# Editing a minibinder against a bacterial plasmid stabilization protein

The binder covers a surface of this plasmid stabilization protein made of β-strands and neighboring loops. The patch is rich in lysine and arginine, with an exposed valine near a strand edge.

Target sequence: MYKILIKKSAEKDIDGINEPYLSAIINDIESLKENPRNINVKKLVNKSNEYRLRVGDYRVLFFIEEEEKVIKISRVIHRKDAYK

Starting binder, 93 residues: QELLDLEELLALAEKSRSGALSPDDEATNEAVRRFLEERFGEISFDDPGEEEAAMIRIEHGDRVYPFEFDFRIEGDRLRLLRVEADGKPLSEQ

Modelled complex:
């Protein structure tokens, strides 16, 4: 089972998110503990260790430290604010 | 060069939304592959079955179009699974 660490950048993102979206995001982040590569998760193109979890119109960006079994949540952003 | 333009990308997103996108359309798969490689660099095909996502913003005129492309690596080819776009102004979401 993986441990979830939420980086400061993601904590700041989360502070700006209201219900019902916040509860849905938290629940789906918790599901990563048992399966960090579930159907809502895809690896980011040309990244070795970066993933996105899809929660409605939100994207949770995270890294997996496989040897430590740690998931680091880096961002929680609305898809309209996604980078590139 | 035959890179996809905005109109073609929006048409792909519409096909994807309506369920009309065919993962077996090799011309479309190849066009999307080249479009993505132009922006993200060469895509690795060494891990068949891996599913990946690309999230980009496309600016056209005074609008910004957020696109997400979901695809699978199959052999030496990209297989397009989903294209999502929102053509509405971002302030109205």
């Amino acid at each position: 089972m993986y441990k979830i660490l939420i980086k400061k950048s993601a904590e700041k993102d989360i502070d700006g998110i209201n219900e019902p979206y916040l509860s849905a995001i938290i629940n789906d982040i918790e599901s990563l503990k048992e399966n960090p590569r579930n159907i809502n998760v895809k690896k980011l193109v040309n990244k070795s260790n970066e993933y996105r979890l899809r929660v409605g119109d939100y994207r949770v960006l995270f890294f997996i430290e496989e040897e430590e079994k740690v998931i680091k949540i880096s961002r929680v952003i609305h898809r309209k604010d996604a980078y590139k | 060069q035959e890179l996809l333009d905005l109109e073609e990308l929006l048409a792909l997103a519409e096909k994807s939304r309506s369920g009309a996108l065919s993962p077996d359309d090799e011309a479309t798969n190849e066009a999307v592959r080249r479009f993505l490689e132009e922006r993200f660099g060469e895509i690795s095909f060494d891990d068949p079955g891996e599913e990946e996502a690309a999230m980009i913003r496309i600016e056209h005129g005074d609008r910004v179009y957020p696109f997400e492309f979901d695809f699978r690596i199959e052999g030496d080819r990209l297989r397009l699974l989903r294209v999502e776009a929102d053509g509405k102004p971002l302030s109205e979401q």

At the outset, the binder's first strand pairs with the target's backbone at K43 and V45, while the end of its second helix and the following loop hydrogen-bond to the target's N46. Acidic binder side chains meet the target's K42, K43, R52, R54 and R59.

Every structure here, and every gain, loss or tie, is a computed estimate rather than a measurement. Each trial edits the incumbent, the best design so far, and is compared with it.

## Trial 1: E68D/D70N

Q: On the binder's second strand, E68 forms salt bridges with the target's R52, R54 and R59, while D70 pairs with R52 and rests against K42. What happens when the first is shortened and the second neutralized?

A: Predicted binding is weaker, and no reliable bound structure emerges. Less reach and less negative charge probably suit the arginine cluster poorly, though the two effects cannot be separated.

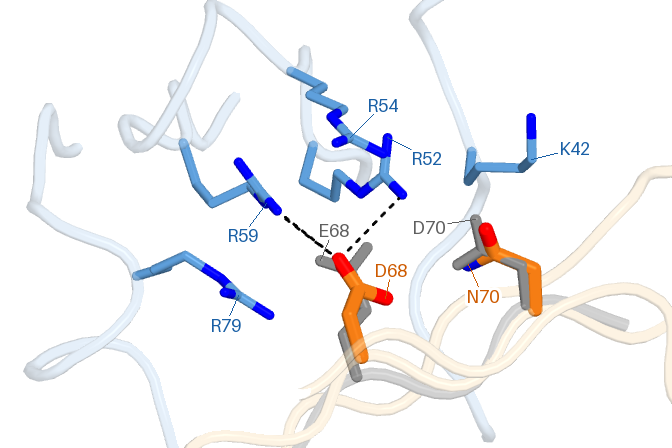
E68D/D70N near the target's K42, R52, R54, R59 and R79, with old side chains in gray, new ones in orange and target residues in blue. Here and below, any dashes link polar atoms that lie close in one sampled model; the description keeps to bonds found in a majority of the models.

## Trial 2: E50M/E68A

Q: The binder's E50, on the first strand, only grazes the target's K43, while E68 engages the arginines. How do nonpolar replacements fare?

A: They are predicted to be strongly deleterious, and the complex cannot be modelled with confidence. Alanine cannot form salt bridges, making E68A the likelier cause.

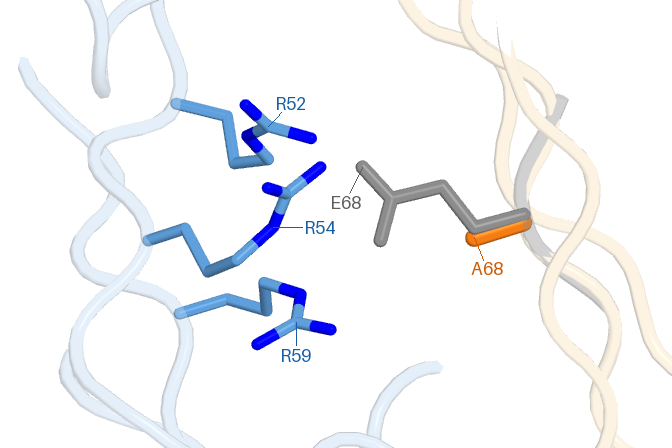
E68A with the target's R52, R54 and R59.

## Trial 3: E42L/R57K

Q: The binder's loop residue E42 makes a backbone hydrogen bond to the target's N46, and R57, on the first strand, brushes the target's K84. What do leucine and lysine change?

A: The pair is predicted to be neutral. L42 keeps the bond, as expected for a backbone interaction. K57 settles against the target's Y83, and the binder's E68 adds packing against R59.

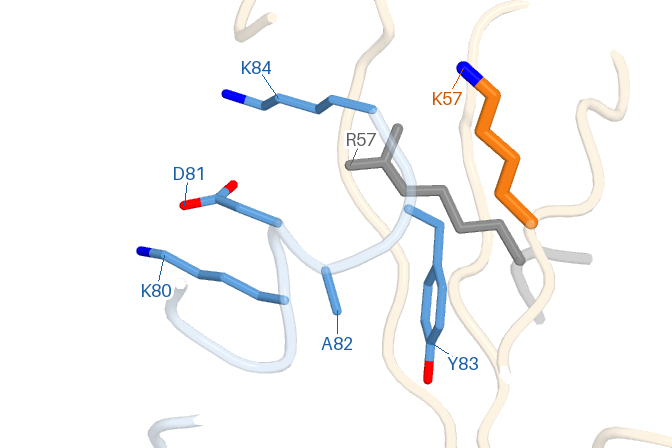
R57K beside the target's K80 through K84.

## Trial 4: G41F/A54K

Q: The binder's loop residue G41 bonds through its backbone to the target's N46, and A54, on the first strand, rests against the target's V45. What follows when both grow?

A: The variant underperforms badly in silico, with no dependable placement on the target. Phenylalanine may disfavor a loop shape open to glycine, and lysine brings bulk and positive charge to an already basic surface. Either could be responsible.

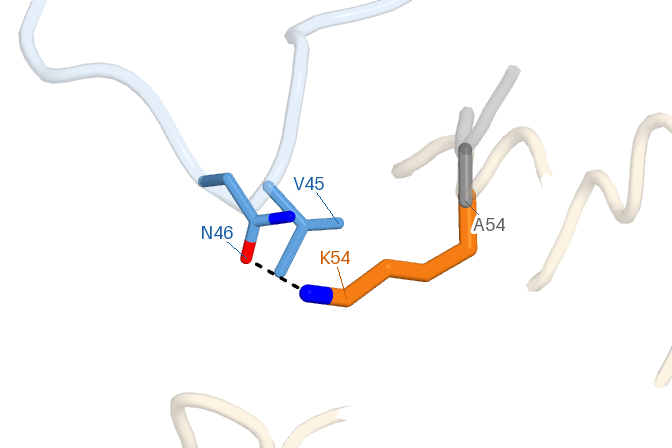
A54K next to the target's V45 and N46.

## Trial 5: E50I/A53M

Q: The binder's E50 skims the target's K43. Its A53 touches K42 and makes the strand-pairing hydrogen bonds to K43 and V45. What is the effect of more hydrophobic side chains here?

A: They are predicted to diminish binding. I50 remains peripheral, while M53 keeps the pairing and extends its packing to the target's L44 and R52. These contacts do not explain the decline, although losing an acid near a basic target may contribute.

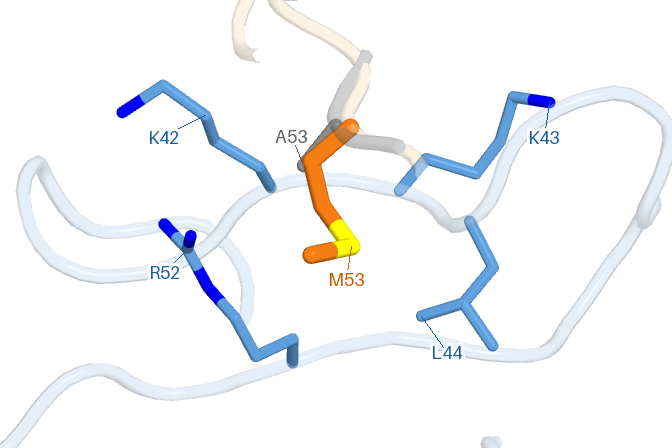
A53M among the target's K42, K43, L44 and R52.

## Trial 6: A54F

Q: The binder's A54 lies against the target's V45. How does phenylalanine alone do here?

A: Predicted binding is much weaker, and no convincing complex forms. This single edit shows that a hydrophobic partner for valine is not enough. The ring probably lacks room beside the paired strands.

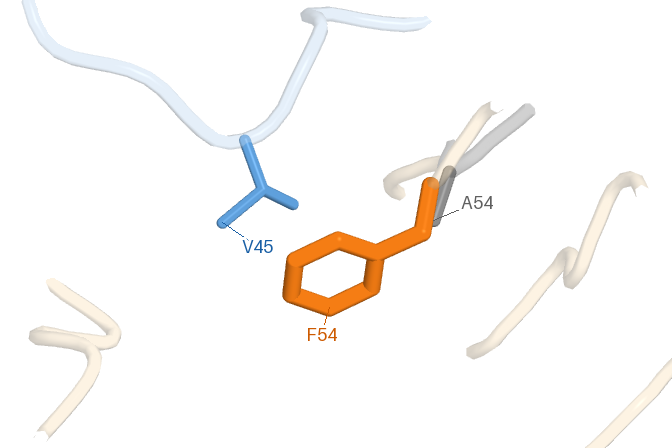
A54F and the target's V45.

## Trial 7: E68D/D70E

Q: The binder's E68 bridges to the target's R52, R54 and R59, and D70 contacts R52 and K42. What if these acids trade lengths?

A: The swap is predicted to be highly deleterious, leaving the binding mode uncertain. Net charge is unchanged, so the placement of the carboxylates appears to matter.

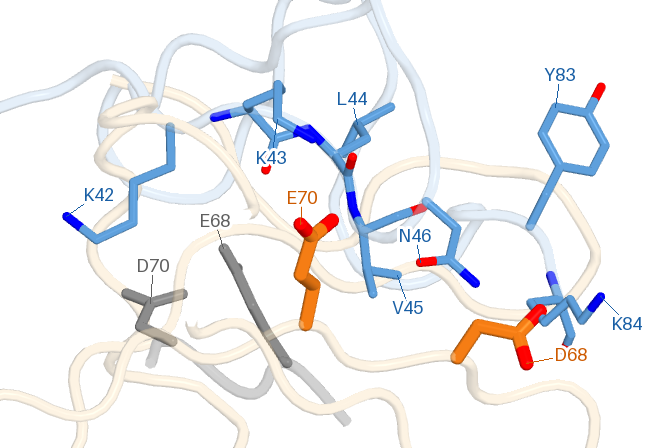
E68D/D70E laid onto the earlier design's pose, with the target's K42 through N46, Y83 and K84.

## Trial 8: R57K

Q: The binder's R57 has only glancing contact with the target's K84. What does lysine do without an accompanying edit?

A: Predicted binding is essentially unchanged, so the incumbent stays. K57 again leans on the target's Y83. The binder's D86 gains contact with the target's K80, while A53 loses contact with K42. This edge position seems tolerant of a conservative change.

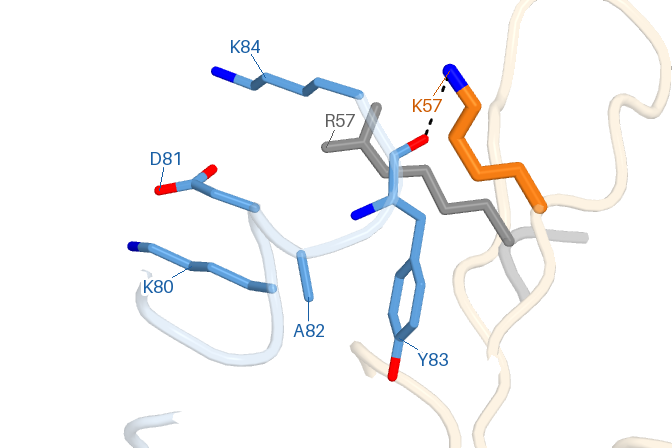
R57K with the target's K80, D81, A82, Y83 and K84.

## Trial 9: E50Q/I56E

Q: On the binder's first strand, E50 lightly touches the target's K43, and I56 the target's Y83. What comes of removing one charge and introducing another?

A: The edits are predicted to diminish binding sharply, and the model offers no trustworthy complex. Such faint contacts explain little. One possibility is that I56 supports the binder's own hydrophobic core, where glutamate would be costly.

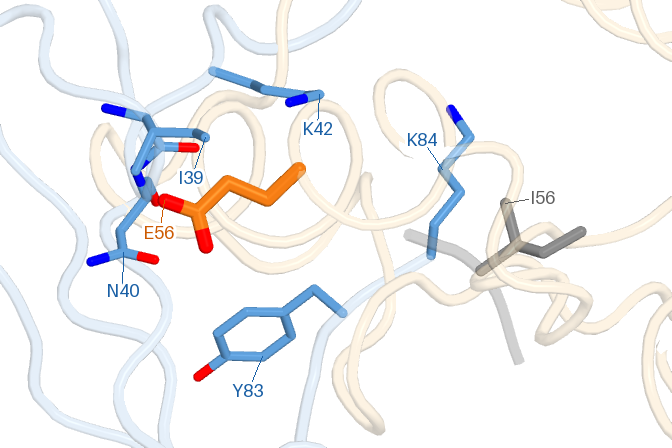
I56E laid onto the earlier design's pose, with the target's I39, N40, K42, Y83 and K84.

## Trial 10: R39E/A54D

Q: The binder's R39, in the second helix, has no consistent target contact, while A54 meets the target's V45. How does extra negative charge fare at these sites?

A: Predicted binding is far weaker, with no well-defined bound arrangement. R39E may contribute, but basic, aromatic and acidic replacements of A54 have now all accompanied large losses. Limited space would account for each.

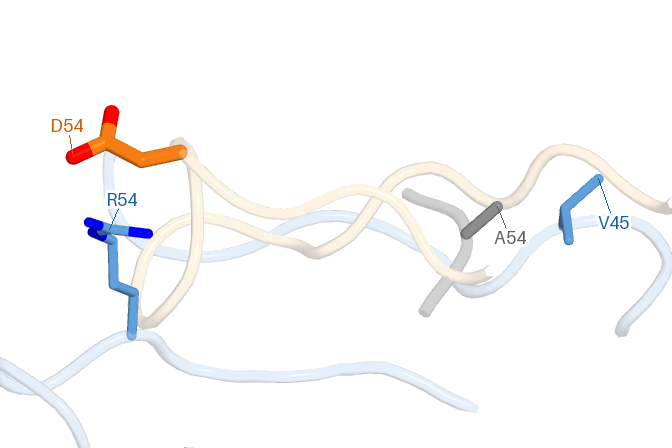
A54D laid onto the earlier design's pose, with the target's V45 and R54.

## Trial 11: F40L/R57E

Q: The binder's helix residue F40 packs against the target's V45 and bonds through its backbone to N46, while R57 grazes the target's K84. What do a smaller hydrophobe and a charge reversal bring?

A: The variant ties with the incumbent in silico. L40 keeps the bond, but it and A54 lose contact with the target's V45, and the binder's E52 loses its salt bridge to K43. E57 packs against the target's Y83 and bonds to K84's backbone, while the binder's M55 and D86 reach L61 and K80, respectively. Gains and losses may cancel.

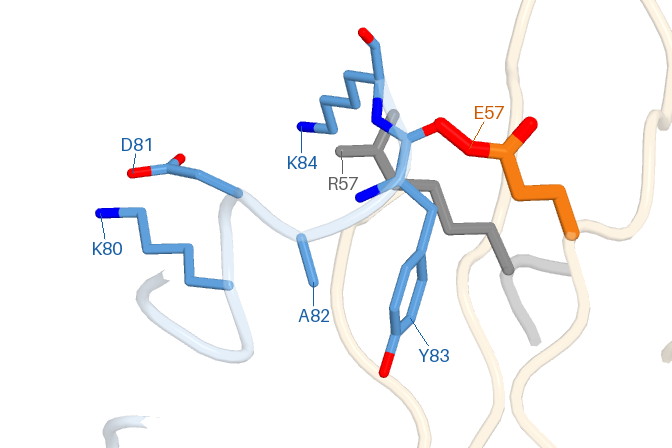
R57E alongside the target's K80 through K84.

## Trial 12: E42D/L90F

Q: The binder's E42 bonds through its backbone to the target's N46, and its loop residue L90 rests on the target's K80. What happens with aspartate and phenylalanine?

A: The combination is predicted to be neutral. D42 preserves the bond, while F90 has no lasting target contact, suggesting that the leucine's packing contributes little.

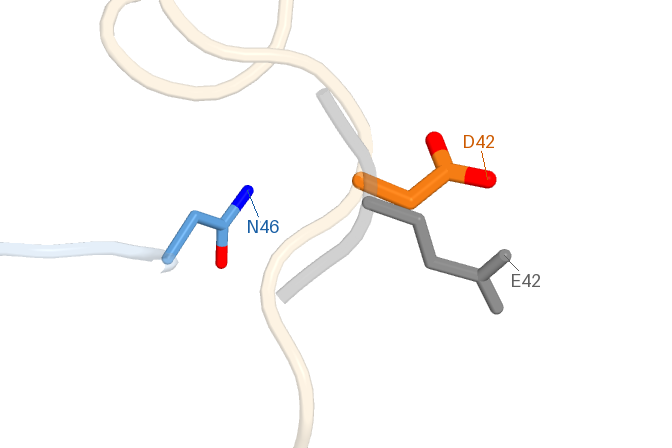
E42D near the target's N46.

## Trial 13: E42P/I56L

Q: The binder's E42 contacts the target's N46 through its backbone, and I56 skims the target's Y83. How do proline and leucine compare?

A: They are predicted to boost binding, and this variant becomes the incumbent. The contacts are unchanged, so they do not explain the gain. Proline may stiffen the loop in a useful shape, or leucine may fit the binder's interior better.

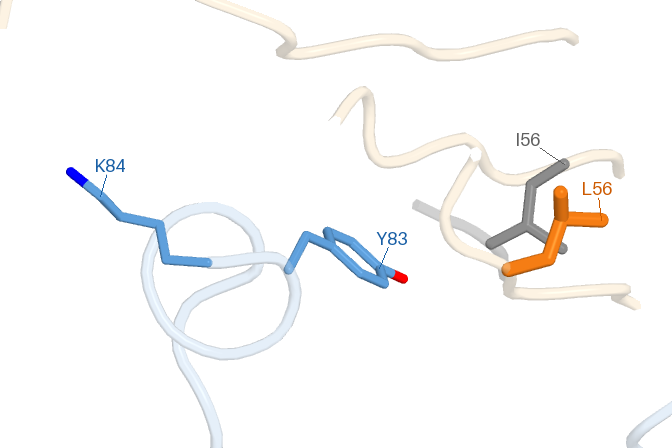
I56L with the target's Y83 and K84.

## Trial 14: G87S

Q: The binder's G87, on the third strand, makes no regular contact with the target. What does serine do?

A: It is predicted to be beneficial and is carried forward. S87 just reaches the target's K80, and the binder's K88 gains a salt bridge to D81. The binder's E68 loses its bridge to the target's R54 but adds packing on R52. Serine may steady the strand and so position its neighbor.

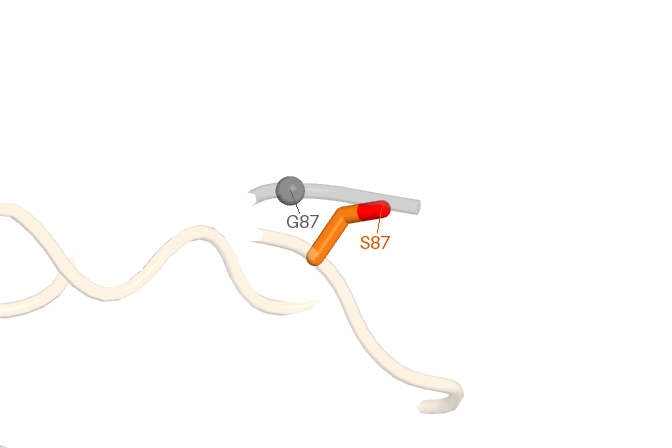
G87S, with no target residue close enough to be drawn.

## Trial 15: E52L/R57S

Q: The binder's E52, on the first strand, packs and forms a salt bridge with the target's K43. In the incumbent, R57 lies against the target's Y83 and K84. What if both lose their charge?

A: The variant outperforms the incumbent in silico and replaces it. L52 still packs against the target's K43, S57 only brushes Y83, and the binder's K88 bonds to the backbone of K80. E68's packing on R52 disappears. Leucine can cover lysine's hydrocarbon stem, and serine may ease crowding, but neither edit is isolated.

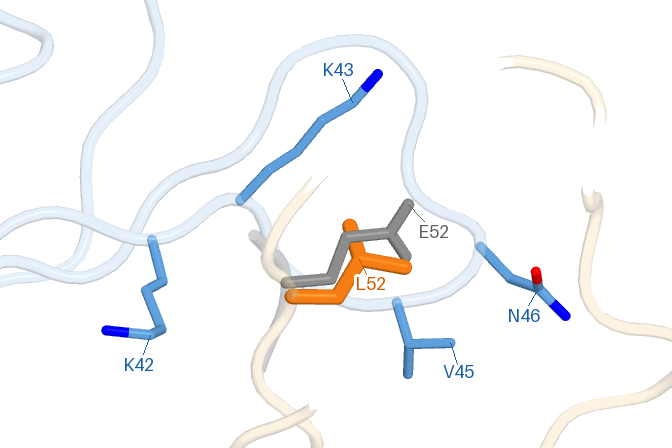
E52L with the target's K42, K43, V45 and N46.

## Trial 16: R39Q/P66A

Q: The binder's R39 has no steady partner on the target, and P66, on the second strand, touches the target's K80. How do glutamine and alanine fare?

A: Predicted binding is stronger, and both edits join the incumbent. Q39 hydrogen-bonds to the target's K84, including through the backbone, and A66 packs against K80 and A82. The binder's K88 loses its bond to K80. Glutamine may relieve repulsion near lysine, while removing proline may regularize the strand.

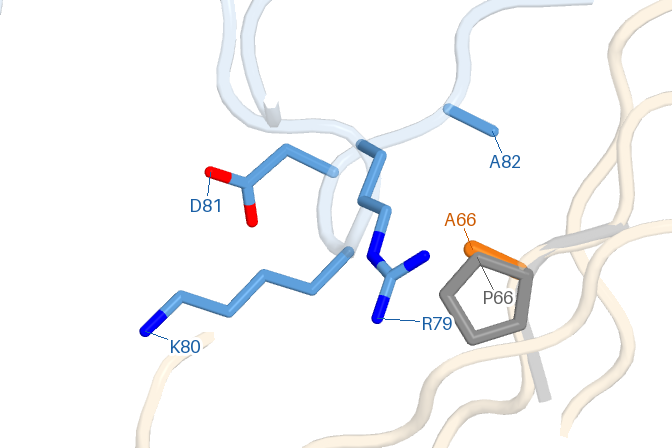
P66A beside the target's R79, K80, D81 and A82.

## Trial 17: E68Q/E92R

Q: The binder's E68 now bridges to the target's R52 and R59, while E92, in the final loop, grazes the target's K80. What follows from replacing both acids?

A: The change is predicted to be severely deleterious. Q68 still hydrogen-bonds to those arginines, R92 makes no stable contact, and the binder's S44 replaces G41 in bonding to the target's N46. Neutral hydrogen bonds probably cannot substitute for salt bridges here, though the added positive charge may also hurt.

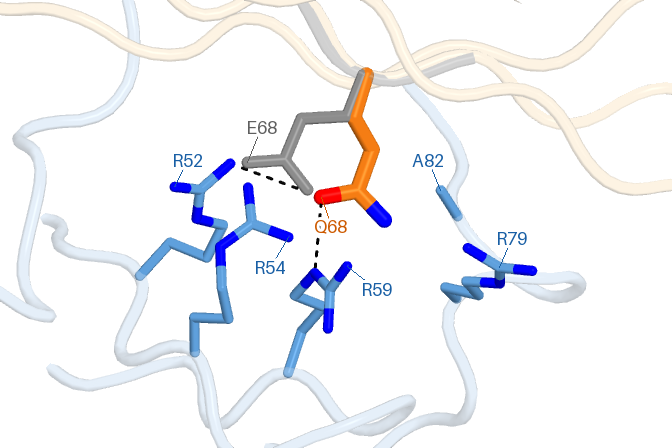
E68Q with the target's R52, R54, R59, R79 and A82.

## Trial 18: L52E/L56I

Q: The binder's L52 packs against the target's K43, and L56 now rests on K84. What does restoring the starting residues do?

A: Predicted binding stays about level, so the incumbent keeps its leucines. E52 regains the salt bridge, I56 retains the K84 contact, and the binder's M55 loses contact with the target's L44. This hints, without proof, that E42P and R57S mattered more in the earlier pairs.

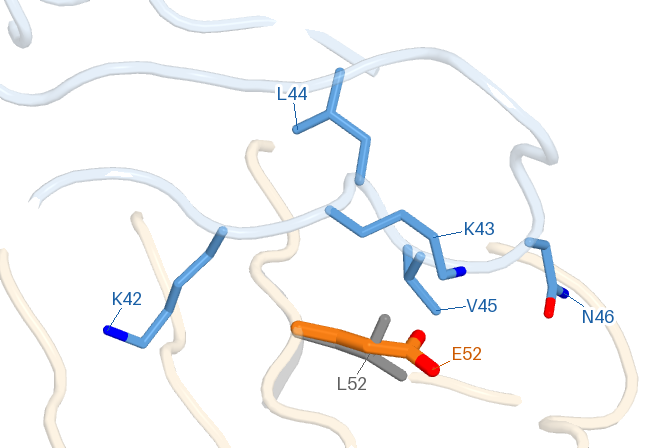
L52E next to the target's K42 through N46.

## Trial 19: A27E

Q: The binder's A27, in the second helix, has no persistent target contact. What does glutamate change?

A: The edit is predicted to be neutral and is not kept. E27 finds no partner either, suggesting that negative charge away from the interface adds little.

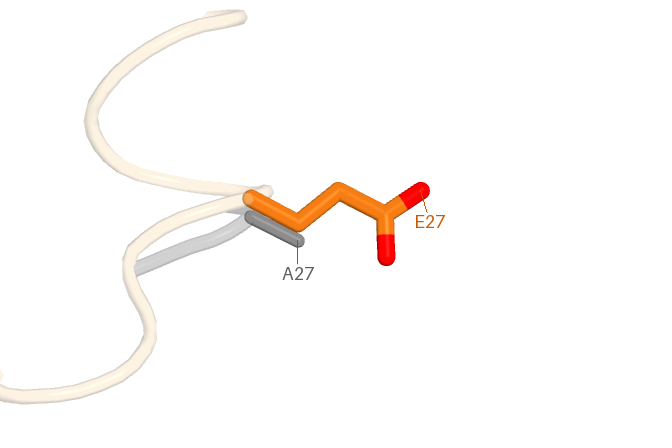
A27E, with no target residue near enough to be shown.

## The resulting design

The overall best design comes from trial 16 and carries R39Q/E42P/E52L/I56L/R57S/P66A/G87S. It far outperforms the starting binder in silico, and its interface is predicted with confidence.

Final sequence: QELLDLEELLALAEKSRSGALSPDDEATNEAVRRFLEEQFGPISFDDPGEELAAMLSIEHGDRVYAFEFDFRIEGDRLRLLRVEADSKPLSEQ

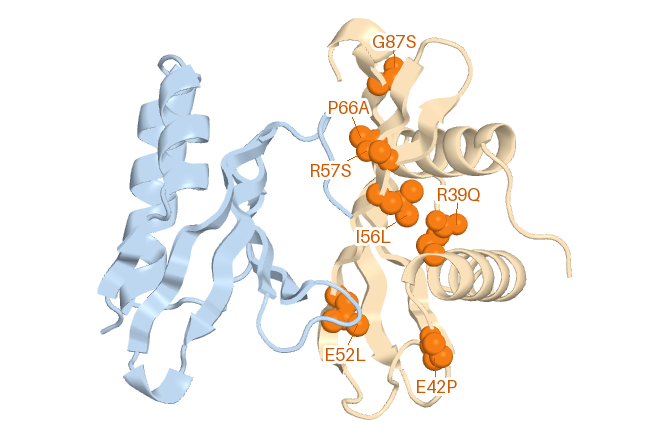
The whole final complex, with the target in pale blue, the binder in pale orange and side chains that differ from the start as orange spheres.

## What this target wants from a binder

The predictions favor a binder strand paired with the target's K43 and V45, with alanine at binder positions 53 and, especially, 54. Hydrophobic binder residues F40, I43 and F71 gather around the target's V45, while M55 lies against L44, R52, R59 and A82. Binder positions 40 to 42 hold the target's N46 through their backbone, with glycine retained at 41 and proline accepted at 42.

They also favor precisely placed acids. The binder's E68 meets the target's R52 and R59, and every variant replacing it loses ground, although each carries a second edit. Aspartate remains the preferred residue at binder position 70, with the same caveat. The binder's E51, E84 and D86 add salt bridges to the target's basic side chains.

Along the target's C-terminal loop, the favored combination is neutral or small binder residues: Q39, S57, A66 and S87, with K88 pairing with the target's D81. Binder positions 52 and 57 accept varied chemistry, while 56 does well with leucine or isoleucine.

The predictions argue against enlarging binder residue 54, shortening or neutralizing E68 and, less certainly, placing an acid at 56 or removing the one at 50. Extra contacts and extra negative charge do not by themselves ensure stronger predicted binding.